# Editing a nanobody against a carboxymuconolactone decarboxylase-like protein

Target, a carboxymuconolactone decarboxylase-like domain-containing protein from Pseudomonadota: MEHNERMKRGFEVLKKMGRQDTMLNQKVLYPDVYDLSVGFLFGEIWTRPHLTLRERELITLAANIATARPNGTHSHYRSAKHIGITKEEIMEVIIHVGMYAGWPALAHAVLQYTEVLEEDAAKERSKKKTTRGSRKTK

Starting nanobody: QVQLVESGGGLVQPGGSLRLSCVDSRSISPGYQMNWYRQAPGKERELVAALSKDGRAVYADSVKGRFTISRDNAKNTVYLQMRDLKPEDTAVYYCNLLNPRRDYLLPWGQGTQVTVSS

A model of the two together, with the target as the first chain:
């Protein structure tokens, strides 16, 4: 697949996942990893047939939870929400995977997901303060 | 709550210079990658410059050699020095922090408008 074509497809997937702005950080540190992430991972692998975007996100969460990844899982909890996977469904993934990957993997996943929920709640409080001051009274 | 405030935009002729400022009211930016983005009407937001926590700077090809990102930790401020401005640089400019462990950006601020007109 042509480099420009797969980069375009990767950016479209990342937009659907709400990650288009955060993925630009790899360009600073590792431009070759950025090209592989956007072009190959999201542009070619995530666009393969037979699994939906939702199914691929659930599988990715399961793999990260099962291996207790210290980094990389927070973004997938957020993208899962962005594409419509519910909090209840994410908790079921954590519980189910924990039964096979072990209790410490479950506990680690709960901690990481709690961090995401807390960060999202803080972000929502900030938006309400900004909106109340400038728009809500009109 | 971390809040970033952009300033320093304005109307400038082609070839002119501006320095944008991004003030971090919570003083957490020393441990973070600081990014400048821009968005022109009808266009997608794009990365303009980034400054990693270890001081390495990266620029979009369209601004290399003209823009310089820097940080003053004593003032909790990140700057974008823009030189040799072109009409194509017209956009709203935004700063943001990136938590590298969380791959998370803060809520977008209002930004600062830069207009380059001939």
């Amino acid at each position: 697949m042509e480099h420009n074509e797969r980069m375009k497809r990767g950016f479209e997937v990342l937009k659907k996942m709400g990650r288009q702005d955060t993925m630009l950080n790899q360009k600073v540190l590792y431009p070759d990893v950025y090209d592989l992430s956007v072009g190959f991972l999201f542009g070619e692998i995530w666009t393969r047939p037979h699994l939906t975007l939702r199914e691929r996100e659930l599988i990715t969460l399961a793999a990260n939870i099962a291996t207790a990844r210290p980094n990389g899982t927070h973004s997938h909890y957020r993208s899962a929400k962005h594409i419509g996977i519910t909090k209840e469904e994410i908790m079921e993934v954590i519980i189910h995977v924990g039964m096979y990957a072990g209790w410490p993997a479950l506990a680690h996943a709960v901690l990481q997901y709690t961090e995401v929920l807390e960060e999202d709640a803080a972000k929502e409080r900030s938006k309400k303060k900004t909106t109340r001051g400038s728009r809500k009274t009109k | 709550q971390v809040q970033l405030v952009e300033s320093g935009g304005g109307l400038v002729q082609p070839g002119g210079s501006l320095r944008l400022s991004c003030v971090d009211s919570r003083s957490i930016s020393p441990g973070y990658q600081m990014n400048w983005y821009r968005q022109a009407p009808g266009k997608e937001r794009e990365l303009v410059a980034a400054l990693s926590k270890d001081g390495r700077a990266v620029y979009a090809d369209s601004v290399k050699g003209r823009f310089t990102i820097s940080r003053d930790n004593a003032k909790n401020t990140v700057y974008l020095q823009m030189r040799d401005l072109k009409p194509e640089d017209t956009a709203v400019y935004y700063c943001n922090l990136l938590n590298p462990r969380r791959d998370y950006l803060l809520p977008w601020g209002q930004g600062t408008q830069v207009t380059v007109s001939s």

The site is mostly helical. The binder's framework, CDR1 and CDR2 meet the target around D21, L24, N25, V28 and L29, while CDR3 reaches a charged patch including target R19, R78, E115, E119 and K123. Numbering is sequential along each chain, and all edits are in the binder. Every structure and binding outcome here comes from computational prediction, not measurement.

## Step 1

Binder R56 hydrogen-bonds to target L29's backbone, R102 forms salt bridges with target E115 and E119, and L106 grazes target K123. True or false: R56->K + R102->P + L106->V changes predicted binding very little.

Result: False; it deteriorates sharply. No reliable pose emerges. Proline removes a charge and restricts the backbone, either of which may upset CDR3.

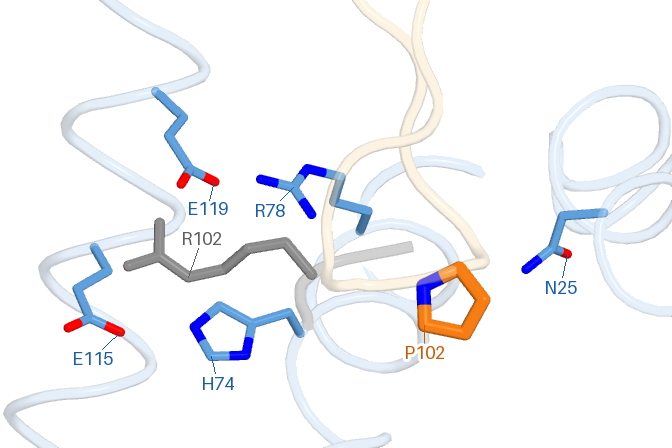
R102->P is overlaid on the earlier pose near target E115 and E119, with the old side chain gray, the new orange and target residues blue. Here and below, any dashes link polar atoms that lie close in one sampled model; the text goes by what most predictions agree on, which may be fewer bonds.

## Step 2

Binder R101 skims target N71, G72 and H74, R102 holds its salt bridges, and L106 is peripheral. What is the expected affinity change for R101->Y + R102->Y + L106->F?

Result: A decrease. The model cannot place this variant confidently. Neutral rings may be poor substitutes for arginines near the target's glutamates.

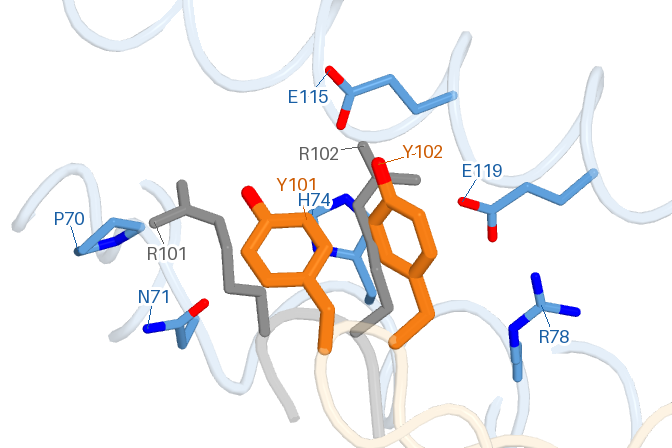
R102->Y + R101->Y is shown with target N71, H74, E115 and E119.

## Step 3

Binder L98 rests on target N25, Y104 on target R78, E119 and K123, and L105 on target D21 and T22; R101 contributes little contact. After L98->V + R101->Y + Y104->L + L105->Y, is the nanobody predicted to bind more or less avidly?

Result: Less avidly, it seems. The new contacts are uncertain, but reshaping several packed side chains may spoil the fit.

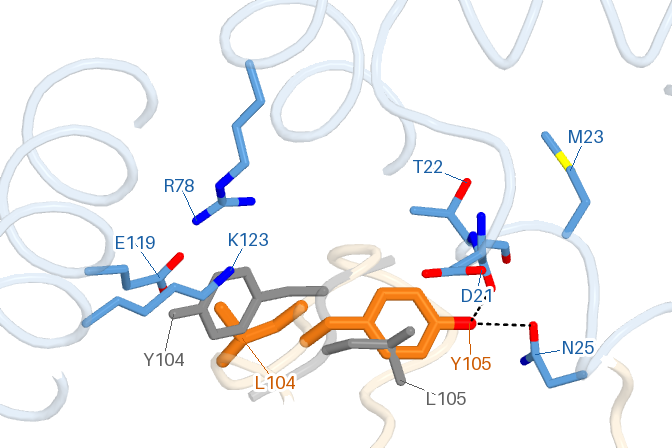
L105->Y + Y104->L appears beside target D21, T22, R78 and K123.

## Step 4

Binder D103 pairs with target R19 and touches target T22 and S75, while R101 sits at the edge. True or false: R101->Q + D103->P leaves modelled binding nearly unchanged.

Result: False; it weakens. No dependable pose is found. Losing the salt bridge or constraining the loop could be responsible.

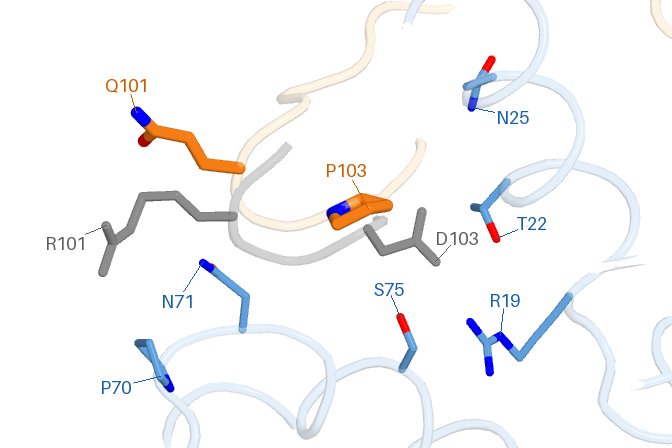
D103->P + R101->Q is drawn with target R19, T22, N71 and S75.

## Step 5

Binder L98 meets target N25, R101 brushes target H74, and R102 hydrogen-bonds to that histidine. How is L98->F + R101->H + R102->Y expected to change affinity?

Result: It falls. The pose is unresolved. As in step 2, removing the binder's arginines is a plausible cause, leaving the phenylalanine's effect unknown.

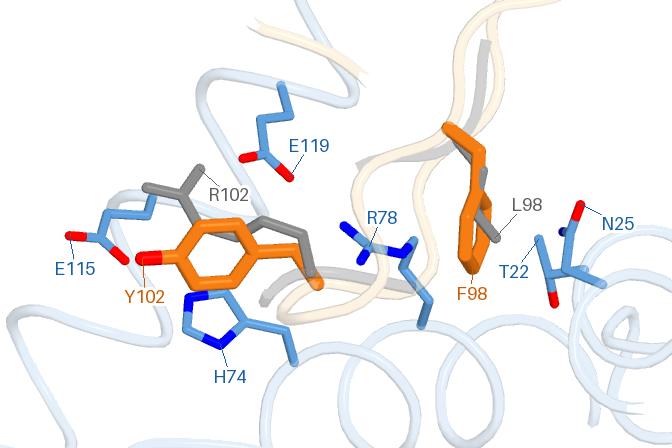
R102->Y + L98->F is shown with target N25, H74, E115 and E119.

## Step 6

Binder S52 lightly touches target V28 and L29, and V58 lies against target V28. After S52->D + V58->K, is modelled binding more or less avid?

Result: Apparently neither; it looks unchanged. Binder D52 has no lasting contact, K58 leans on target L29, and binder N35 and Y37 gain hydrogen bonds to target N25. Lysine's hydrocarbon stem may stand in for valine. The starting design is retained.

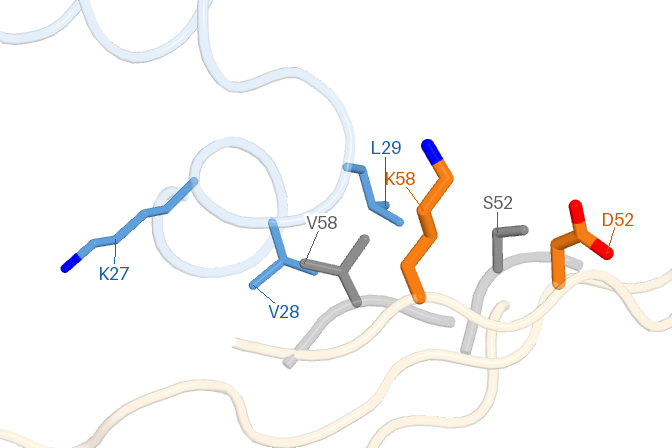
V58->K + S52->D appears beside target K27, V28 and L29.

## Step 7

Binder L98 contacts target N25, R102 bridges the target's glutamates, and P107 rests on target K123. True or false: L98->M + R102->N + P107->R hardly alters predicted binding.

Result: False; it deteriorates. There is no trustworthy pose, but short, neutral asparagine probably cannot replace arginine's reach and charge.

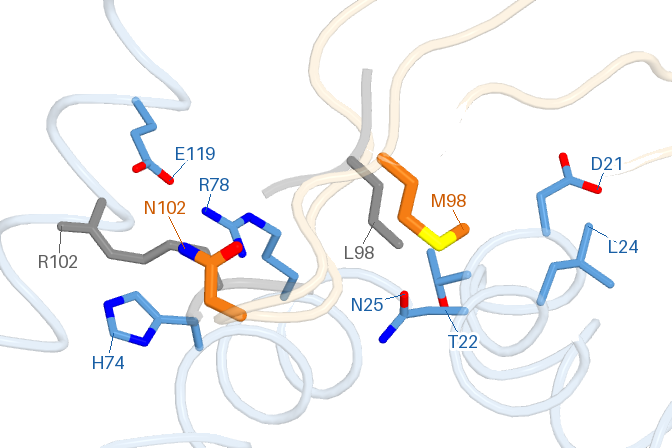
R102->N + L98->M is drawn with target N25, H74, R78 and E119.

## Step 8

Binder R56 bonds to target L29's backbone, R101 skims target N71, D103 pairs with target R19, and P107 meets target K123. What is the expected affinity change for R56->Y + R101->I + D103->S + P107->E?

Result: None to speak of, so the edits are dropped. Binder Y56 loses steady contact and S103 keeps only target S75. However, I101 settles against target N71 and E107 against target K123 and K127, perhaps offsetting those losses.

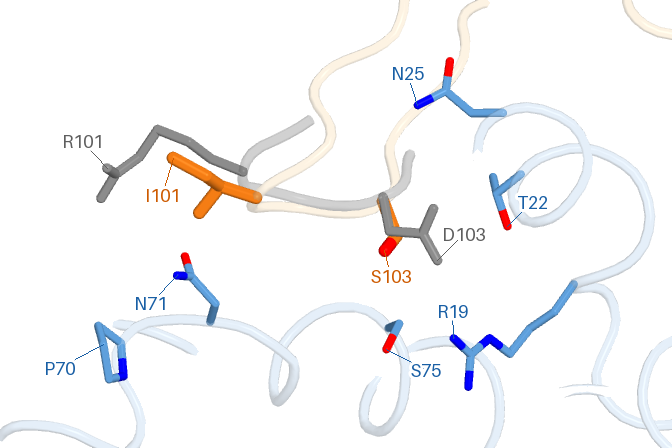
D103->S + R101->I is shown with target R19, N71 and S75.

## Step 9

Binder L98 sits against target N25, and L106 just reaches target K123. After L98->R + L106->F, is the nanobody predicted to bind more or less avidly?

Result: More avidly, it seems, making this the best design so far. Both positions keep their partners, so direct contacts explain little. Binder N35 and Y37 gain hydrogen bonds to target N25 while some packing elsewhere is lost, but those bonds also appear in step 6 without a net gain.

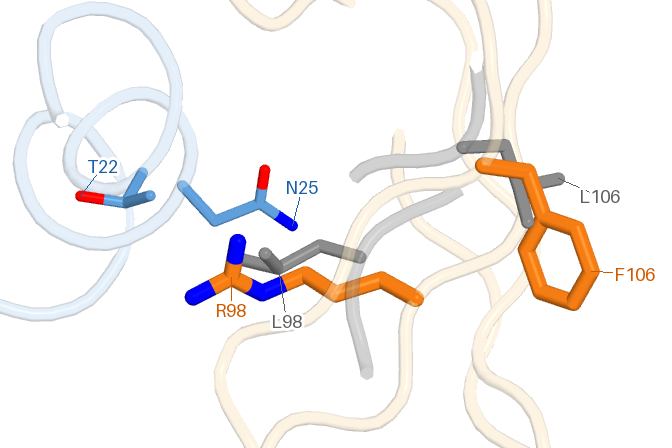
L98->R + L106->F is drawn with target T22 and N25.

## Step 10

Binder M34 has no stable target contact, A50 grazes target N25, and V58 now rests on target L29. True or false: compared with the best design so far, M34->R + A50->V + V58->F changes computed binding very little.

Result: False; it improves, and the edits are kept. Binder V50 fits against target V28 and L29, F58 covers target L29, and R34 makes no steady contact. Larger nonpolar side chains probably bury this hydrophobic patch better.

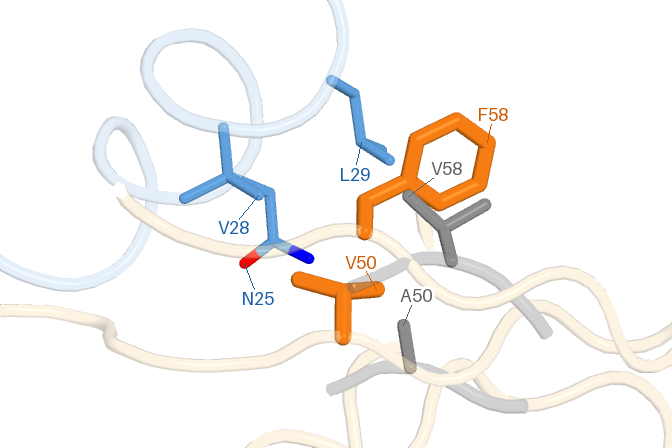
V58->F + A50->V appears beside target N25, V28 and L29.

## Step 11

Binder V50 covers target V28 and L29, R98 touches target N25 and now bonds to target T22's backbone, and R102 bridges the target's glutamates. What affinity change is expected for V50->A + R98->L + R102->L?

Result: A decrease. Binder A50 scarcely reaches target L29, L98 loses the backbone bond, and L102 packs without salt bridges. Binder R101 picks up target E115, apparently too little to compensate.

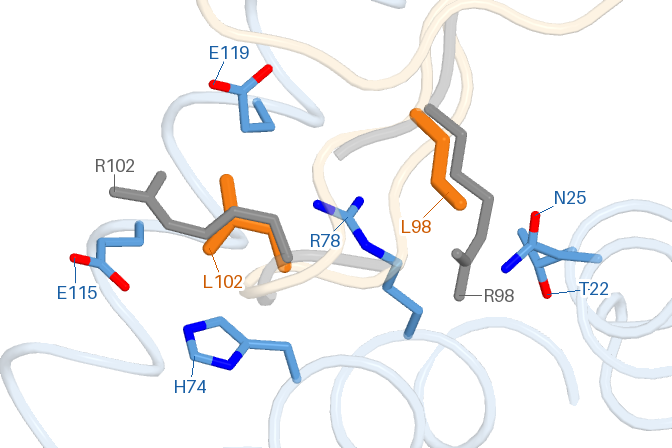
R102->L + R98->L is shown with target T22, N25, E115 and E119.

## Step 12

Binder R101 brushes target N71 and H74, D103 pairs with target R19, and L105 lies on target D21 and T22. After R101->G + D103->S + L105->R, is predicted binding more or less avid?

Result: Far less avid, with no reliable pose. Since D103->S is tolerated in step 8's combination, glycine's flexibility or the new charge at 105 may matter more.

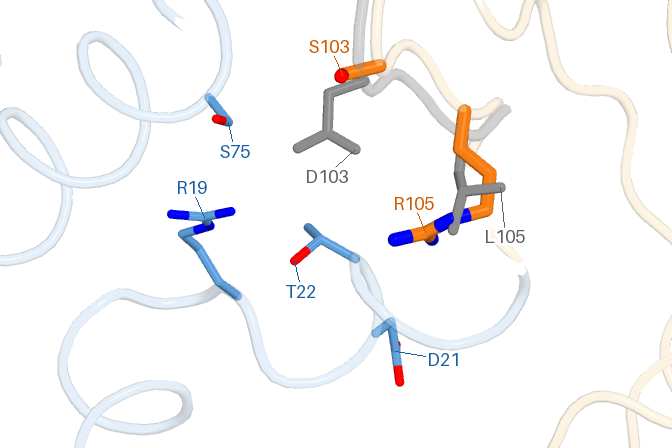
D103->S + L105->R is drawn with target R19, D21, T22 and S75.

## Step 13

Binder R102 engages target E115 and E119, L105 target D21 and T22, and P107 target K123. True or false: R102->M + L105->R + P107->A makes little difference to modelled binding.

Result: False; it weakens. Binder M102 preserves packing, R105 hydrogen-bonds to target N25 and D21's backbone, and A107 hardly reaches target K123. Salt bridges vanish at binder positions 102, 44 and 45, probably outweighing the new bonds.

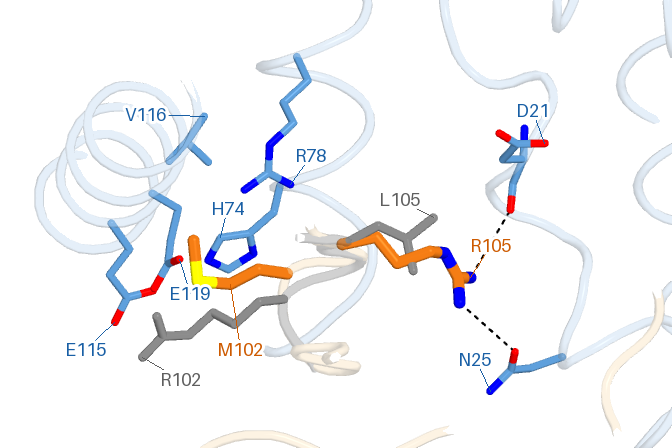
R102->M + L105->R appears beside target D21, N25, E115 and E119.

## Step 14

Binder P30, S52 and N99 lack steady target contacts, while R98 engages target T22 and N25. What is the expected affinity change for P30->S + S52->L + R98->F + N99->D?

Result: An increase, and the edits carry forward. Binder L52 joins the packing around target L29, and F98 lies against target T22 and N25; S30 and D99 find no steady partner. Added nonpolar coverage plausibly helps, though no edit is tested alone.

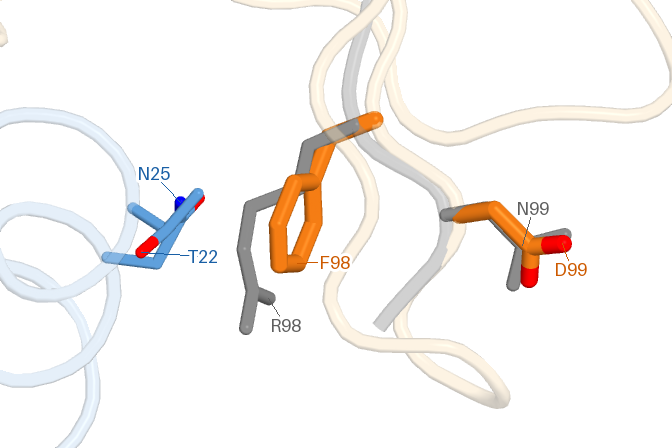
R98->F + N99->D is shown with target T22 and N25.

## Step 15

Binder F98 covers target T22 and N25, D103 pairs with target R19, Y104 rests on target R78, E119 and K123, and L105 now makes only glancing contacts. After F98->V + D103->I + Y104->K + L105->A, is the nanobody predicted to bind more or less avidly?

Result: Much less avidly, it seems. The pose shifts, putting binder I103 on target H74 and A105 on target R78. Binder V98 and K104 hardly touch the target, and salt bridges to target R19 and E119 disappear. Losing both rings and the aspartate probably unseats CDR3.

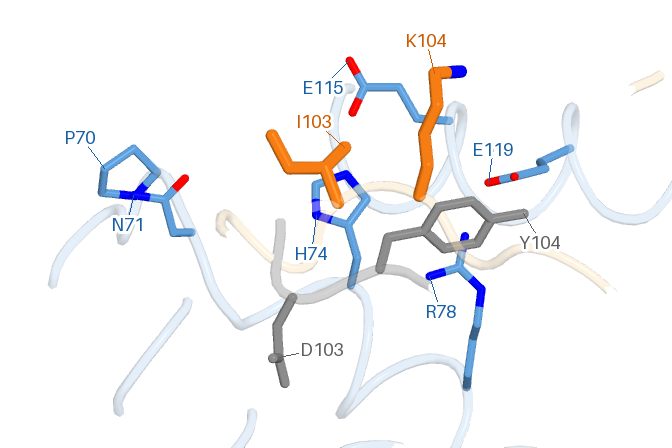
D103->I + Y104->K is shown near target H74, R78 and E119, with the old binder overlaid on the new pose.

## What this target wants

The best design overall comes from step 14 and is predicted to bind far better than the start. It carries P30->S + M34->R + A50->V + S52->L + V58->F + L98->F + N99->D + L106->F.

Final sequence: QVQLVESGGGLVQPGGSLRLSCVDSRSISSGYQRNWYRQAPGKERELVAVLLKDGRAFYADSVKGRFTISRDNAKNTVYLQMRDLKPEDTAVYYCNLFDPRRDYLFPWGQGTQVTVSS

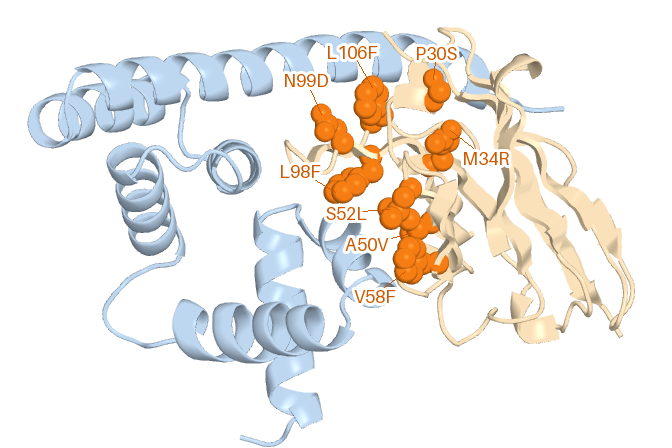
The final complex shows the target in pale blue and the binder in pale orange, with changed side chains as orange spheres.

The predictions favor hydrophobic side chains at binder positions 50, 52 and 58, around target V28 and L29. Position 98 accommodates a large residue, arginine or phenylalanine, beside target N25, which also hydrogen-bonds to binder Q33 and N35. Framework E44 and R45 complement the charges of target K15 and D21.

In CDR3, they favor arginine at 102 near target E119, tyrosine at 104 against target R78 and K123, and leucine at 105. Aspartate at 103 suits target R19, although serine is tolerated in one combination. Avoid new prolines at 102 or 103 and substitutions at 102, 104 or 105: every such variant has weaker predicted binding, though each also carries other edits.